# Editing a nanobody against a bacterial integron gene cassette protein

The target, an integron gene cassette protein: MKKRVESAIRLILENIGEGWFIILEEPDTEKFVQFAYDEDTGLIFDLPFQALDEDELVRARQVLGEAGVGDEVASIFDSPDGEAIGEQRSFNSMVGSDVEQAVDLVHRVFTYVYGFDDKTRFNVTISC

The starting nanobody (both chains are numbered sequentially): AVQLQASGGGFVQPGGSLRLSCAASGFTFSSYDMGWFRQAPGKEREFVSYISRKGRRTYYEDSVKGRFTISRDNSKNTVYLQMNSLRAEDTATYYCAALKDIPLGRLLVEYWGQGTQVTVSS

Computed backbone of the complex, before any changes:
């Protein structure tokens, strides 16, 4: 699993631009993790609460907490105005250029939160 | 033109139930995550519930967990909100919304529906 995830992240970093983000998703369950990309800071790991059911949320708090990743409040925005209109929560962490840590965080979620194994396939999508 | 038409609101006593529907047109419904929001008079609009494009993932604001259930039928371009064990604080105009993620894992409302009124009163 980790080698497939690392290959995906490295390949995408060759093509990613400012303000884009990477989504790694199992398409049948729609379970995912994602990274934002910022040219100044690099990768930012993100796992929003809407990706998780209740049991997964409990596991994510434990598994990501062991890696030093807590949750924080994120905003919901209105498209035309850009005005904040509510809140959601997410686990996020500045990973920067540390691809090994990016891979570790994805592996923690895929294996211990979602219960994926070495045979589980995932799609990689870039959103701009 | 994009339309999201919410319906099914009404008056109900505390402990009652309502089912909201939101019919979509003018866009590819199955390509969007969907949500429900609500706004009480004099208050800011707030998030209620979320459902992913295929309906595999759902998420609820803490105050409605266990009472409300979001669902969707992509063959009918419709999202639903089943509201059980209604309380006075659930009184609001309810809006459906088409959603997308934006950078840093935030959530963006791209299209709003017209609201439907829910009033929970003795």
């Amino acid at each position: 699993m980790k080698k497939r995830v690392e290959s995906a992240i490295r390949l995408i970093l060759e093509n990613i631009g400012e303000g884009w983000f990477i989504i790694l998703e199992e398409p049948d369950t729609e379970k995912f993790v994602q990274f934002a990309y910022d040219e100044d800071t690099g990768l930012i790991f993100d796992l929003p609460f809407q990706a998780l059911d209740e049991d997964e949320l409990v596991r994510a708090r434990q598994v990501l907490g062991e890696a030093g990743v807590g949750d924080e409040v994120a905003s919901i925005f209105d498209s035309p105005d850009g005005e904040a209109i509510g809140e959601q929560r997410s686990f996020n962490s500045m990973v920067g250029s540390d691809v090994e840590q990016a891979v570790d965080l994805v592996h923690r979620v895929f294996t211990y939160v979602y219960g994926f194994d070495d045979k589980t396939r995932f799609n990689v999508t870039i959103s701009c | 033109a994009v339309q999201l038409q919410a319906s099914g609101g009404g008056f109900v006593q505390p402990g009652g139930s309502l089912r909201l529907s939101c019919a979509a047109s003018g866009f590819t419904f199955s390509s969007y995550d969907m949500g429900w929001f609500r706004q009480a008079p004099g208050k800011e609009r707030e998030f209620v519930s979320y459902i992913s494009r295929k309906g595999r993932r759902t998420y609820y604001e803490d105050s409605v967990k266990g009472r409300f259930t979001i669902s969707r039928d992509n063959s009918k371009n419709t999202v639903y909100l089943q509201m059980n064990s209604l309380r006075a604080e659930d009184t609001a105009t309810y809006y459906c919304a088409a959603l997308k993620d934006i950078p840093l894992g935030r959530l963006l409302v791209e299209y709003w529906g017209q609201g439907t009124q829910v009033t929970v009163s003795s």

All structures here are computed, and each effect on binding comes from a calculated interface score rather than an experiment.

## 1. What do R57F and L107Y do together?

The pair ranks far worse than the starting design, which remains the reference. In the binder's CDR2 loop, Arg57 hydrogen-bonds to the backbone of target Glu30 and Gln50. In CDR3, Leu107 pairs its backbone with target Ser75 and Phe77 and rests against Ile76. The aromatic variant cannot be placed reliably, and this step cannot separate the two edits.

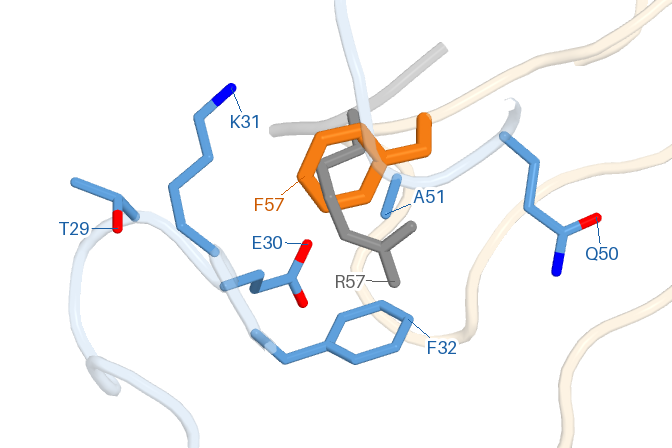
R57F near target Glu30, Phe32 and Gln50, with the old side chain gray, the new one orange and target residues blue. In every panel, a dashed line is a polar contact in that particular model; the discussion ignores those that don't recur across predictions.

## 2. How do R53S and K54S fare?

The two serines bring a large predicted loss. Binder Arg53 in CDR2 forms salt bridges with target Glu25 and Glu30, while its neighbor Lys54 lies against Glu30 and hydrogen-bonds to the target's Pro27 backbone. The variant has no trustworthy pose, but removing positive charge beside an acidic patch is a plausible cause.

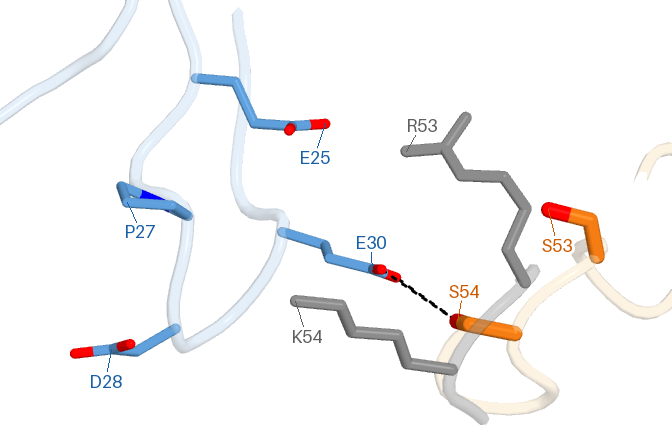
R53S and K54S beside target Glu25, Pro27, Asp28 and Glu30.

## 3. What happens with D101T?

The ranking is essentially unchanged, and the reference stays. Asp101 in the binder's CDR3 only grazes target Phe21, Phe32 and Gln50. Threonine removes the charge and adds a hydrogen bond to Gln50, without evident benefit.

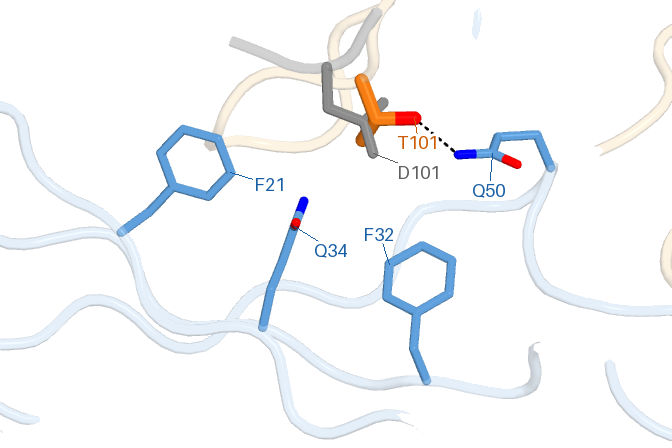
D101T among target Phe21, Phe32, Gln34 and Gln50.

## 4. What does R56Y change?

This edit is expected to hurt. Binder Arg56 in CDR2 hydrogen-bonds to the backbone of target Asp28 and lies along Thr29 and Glu30. A neutral ring may suit this acidic stretch less than a flexible, positive side chain, though tyrosine's own contacts are uncertain.

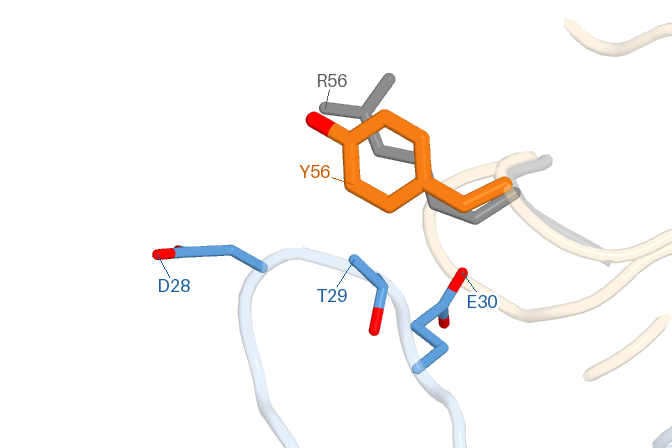
R56Y alongside target Asp28, Thr29 and Glu30.

## 5. How does D101S compare?

It ranks about level with the reference and is not kept. Serine at binder position 101 settles against target Phe21, which aspartate only brushes. As with threonine, swapping the acid for a small neutral group seems to matter little.

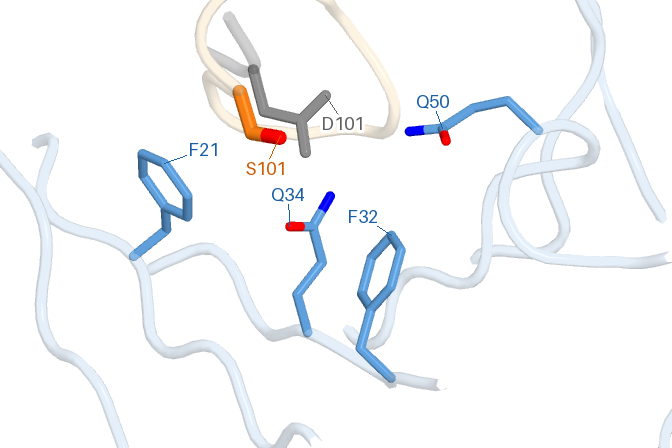
D101S near target Phe21, Phe32 and Gln50.

## 6. What is the effect of R57G?

Predicted binding is sharply reduced. Glycine removes the binder side chain that hydrogen-bonds to the target backbone and touches target Glu30, Phe32 and Ala51. Lost polar contacts or a looser CDR2 could be responsible, but there is no dependable pose to check.

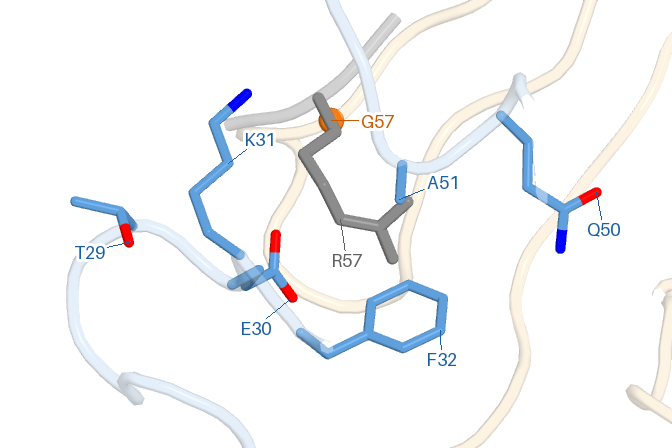
R57G beside target Glu30, Phe32, Gln50 and Ala51.

## 7. What does R57F do alone?

It is far inferior by the score, so this edit suffices for a loss like that in step 1. Phenylalanine offers bulk but cannot reproduce the side-chain hydrogen bonds from binder Arg57 to the target backbone. Its placement is uncertain, but together with glycine it suggests that this position needs a polar group.

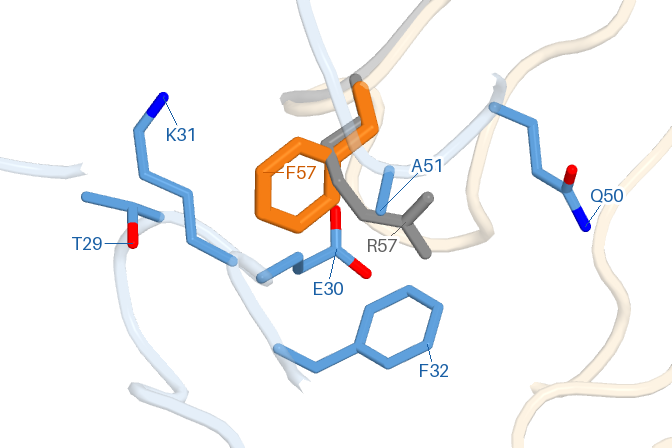
R57F laid onto the earlier design's pose, near target Glu30, Phe32 and Gln50.

## 8. Where does D101R rank?

It ranks better and becomes the reference. Where aspartate makes only glancing contacts, binder Arg101 forms a salt bridge with target Glu25. Since threonine and serine change little, the gain probably comes from reach combined with positive charge. It comes despite two lost hydrogen bonds, from binder Val109 to target Ser79 and from binder Trp112 to target Asp78.

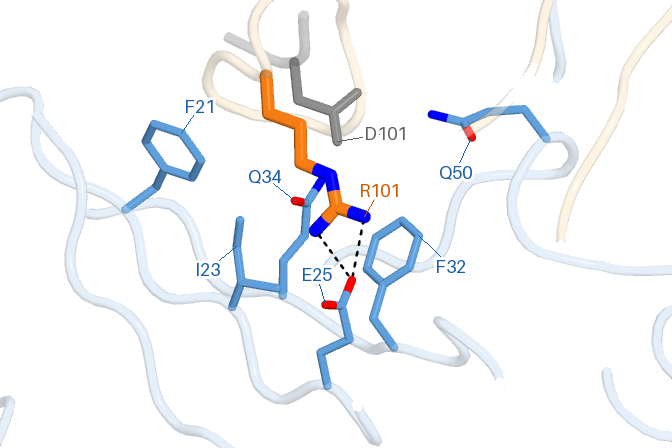
D101R with target Phe21, Ile23, Glu25 and Phe32.

## 9. What follows from R106D and L107D?

The result is a predicted loss. In the reference's CDR3, Arg106 leans on target Ser75, and Leu107 now only skims target Gln50, Ile76 and Phe77. Binder Asp106 adds a hydrogen bond to the Ser75 backbone, while Asp107 bonds to target Gln50 and Gln88 and pairs its backbone with Ser75 and Phe77.

These added contacts do not explain the loss. One possibility is the cost of stripping water from two carboxylates and bringing them to an acidic target.

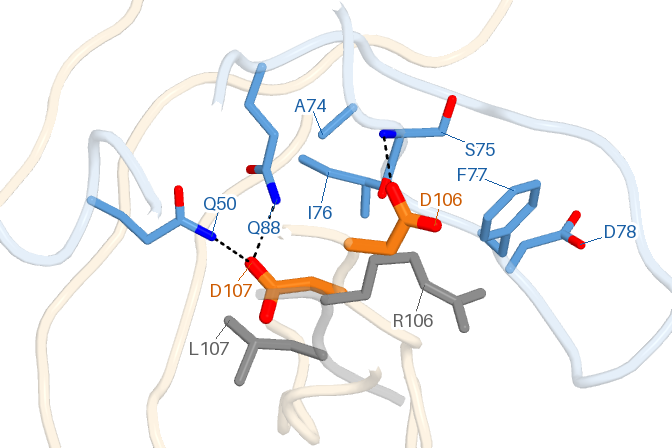
R106D and L107D near target Gln50, Ser75, Phe77 and Gln88.

## 10. What about L107S?

Serine ranks far worse. In place of leucine's light contacts, binder Ser107 pairs its backbone with target Ser75 and Phe77 and touches Ile76, so the contacts again fail to account for the outcome. Leucine's hydrophobic bulk may help shape the loop.

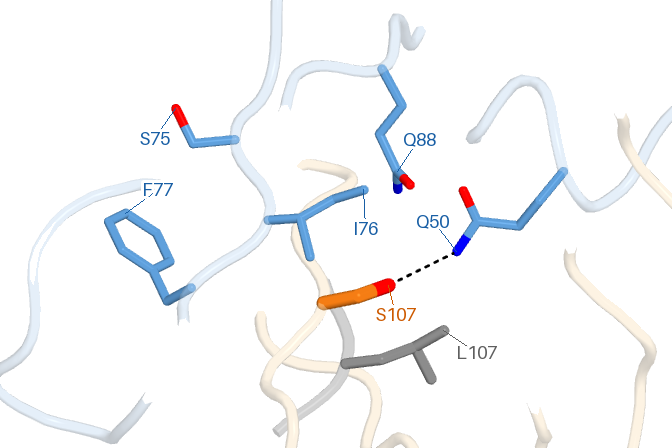
L107S beside target Ser75, Ile76 and Phe77.

## 11. How does Y59L perform?

It yields a large predicted gain and joins D101R in the reference. Binder Tyr59 in CDR2 contacts only target Gln50, whereas leucine nestles against Phe49, Gln50 and Gln88. A smaller, branched hydrophobic side chain seems to fit this surface better than a flat ring. Nearby, binder Tyr50 gains a hydrogen bond to target Gln50, and binder Arg57 now touches target Lys31.

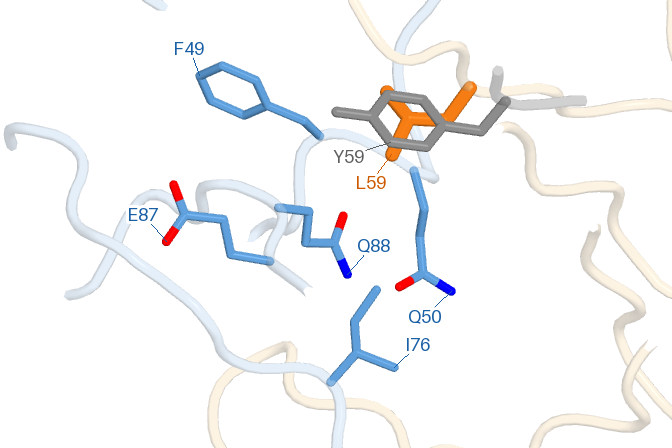
Y59L with target Phe49, Gln50 and Gln88.

## 12. What comes of S52R with G55L?

The combination is expected to hurt badly. In the binder's CDR2, both Ser52 and the backbone of Gly55 hydrogen-bond to target Glu30. Larger residues may crowd the loop around that glutamate, but the variant has no reliable pose and neither edit is tested alone.

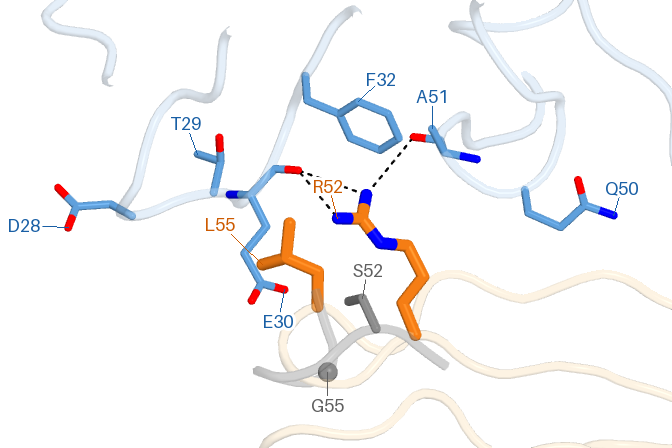
S52R and G55L near target Asp28, Thr29, Glu30 and Phe32.

## 13. How do R57N and I102G play out?

The pair is superior by the score, and both edits enter the reference. Just before this step, binder Arg57 forms a salt bridge with target Glu56 and bonds to the target's Ala51 backbone. Asparagine instead hydrogen-bonds to target Lys31 and the Glu30 backbone, keeping a polar role that phenylalanine and glycine cannot fill.

In CDR3, binder Gly102 trades isoleucine's contact with target Phe77 for a backbone hydrogen bond to target Gln34. Binder Lys54 also gains a salt bridge with target Asp28, although binder Asp33 ends up near the like-charged target Glu30. Neither edit can be credited separately.

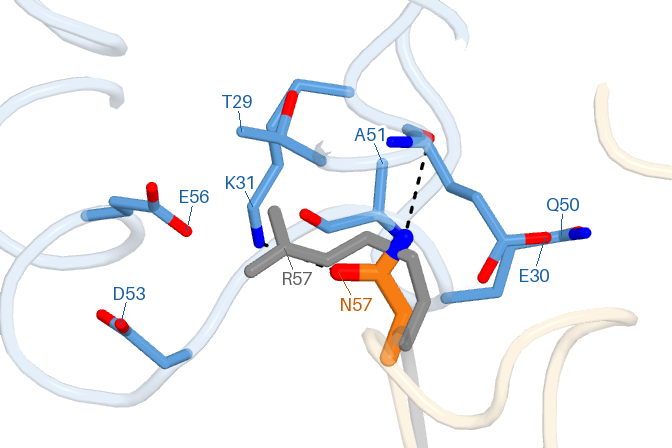
R57N among target Glu30, Lys31, Ala51 and Glu56.

## 14. What do Y50T and G105E bring?

Predicted binding is greatly reduced. Binder Tyr50 in CDR2 lies against target Gln50 and hydrogen-bonds to it, while threonine hardly reaches it. In CDR3, the Gly105 backbone bonds to target Asp46 and Gln88. Glutamate loses those bonds, touches target Ala74 and puts a negative charge close to Asp46. Either edit could explain the loss.

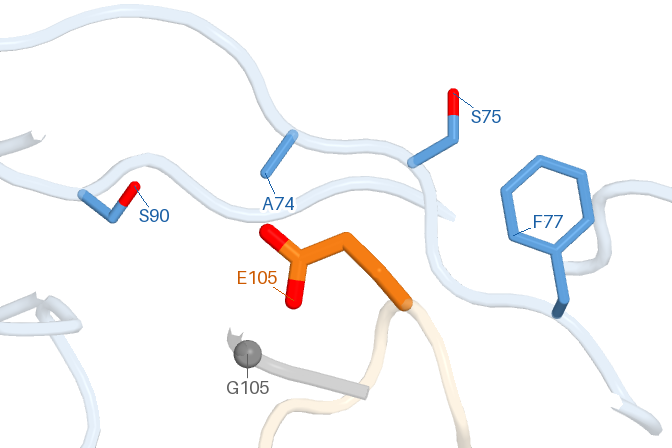
G105E near target Ala74, Ser75, Phe77 and Ser90, with the old binder laid onto the new pose.

## 15. What is the outcome of P103A?

Predicted binding is about the same, and proline stays. Both residues at this CDR3 position sit against target Phe21, suggesting that the contact does not require proline's ring.

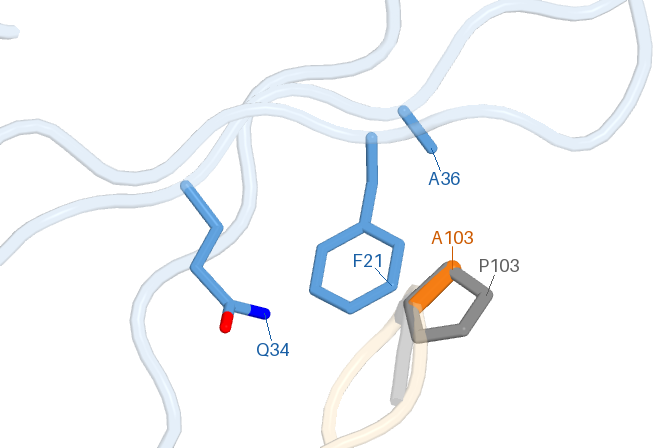
P103A beside target Phe21, Gln34 and Ala36.

## What does this target want from a binder?

The best design carries R57N, Y59L, D101R and I102G. It ranks far better than the start, and its interface is predicted with confidence.

Its sequence: AVQLQASGGGFVQPGGSLRLSCAASGFTFSSYDMGWFRQAPGKEREFVSYISRKGRNTLYEDSVKGRFTISRDNSKNTVYLQMNSLRAEDTATYYCAALKRGPLGRLLVEYWGQGTQVTVSS

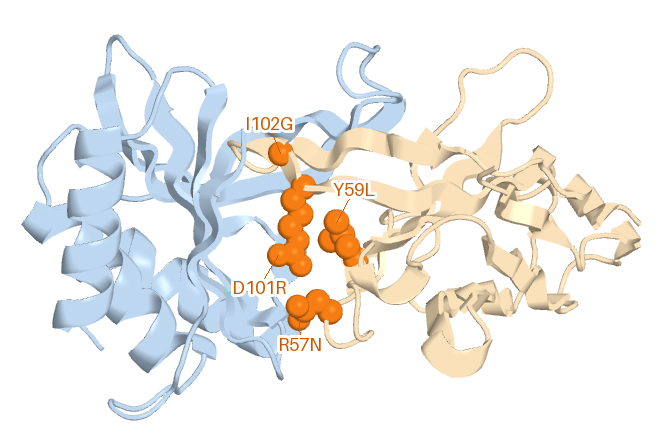
The final complex, with the target pale blue, the binder pale orange and side chains that differ from the start as orange spheres.

The predictions favor positive charge and hydrogen-bond donors facing target Glu25, Asp28 and Glu30. Binder Arg53, Lys54, Arg56 and Arg101 supply these, alongside the small Ser52 and Gly55. They also favor a hydrogen-bonding side chain at binder position 57, leucine at 59 against target Phe49, and probably tyrosine at 50.

In the modelled CDR3, backbone bonds do much of the work: binder Gly102 meets target Gln34, Gly105 meets target Asp46 and Gln88, and Leu107 and Val109 pair with the target strand around Phe77. Hydrophobic contacts surround them, with binder Leu104 on target Ala36 and Ile44, and framework Phe37, Phe47 and Trp112 around target Ile76 and Ile85, though no edit tests these four. Binder position 103 accepts proline or alanine.

The predictions disfavor removing the positive charges at binder positions 53, 54 and 56, placing phenylalanine or glycine at 57, and placing serine at 107. On the evidence of paired edits, they also disfavor bulk at 52 and 55 and acidic residues at 105 to 107, even where those acids add hydrogen bonds.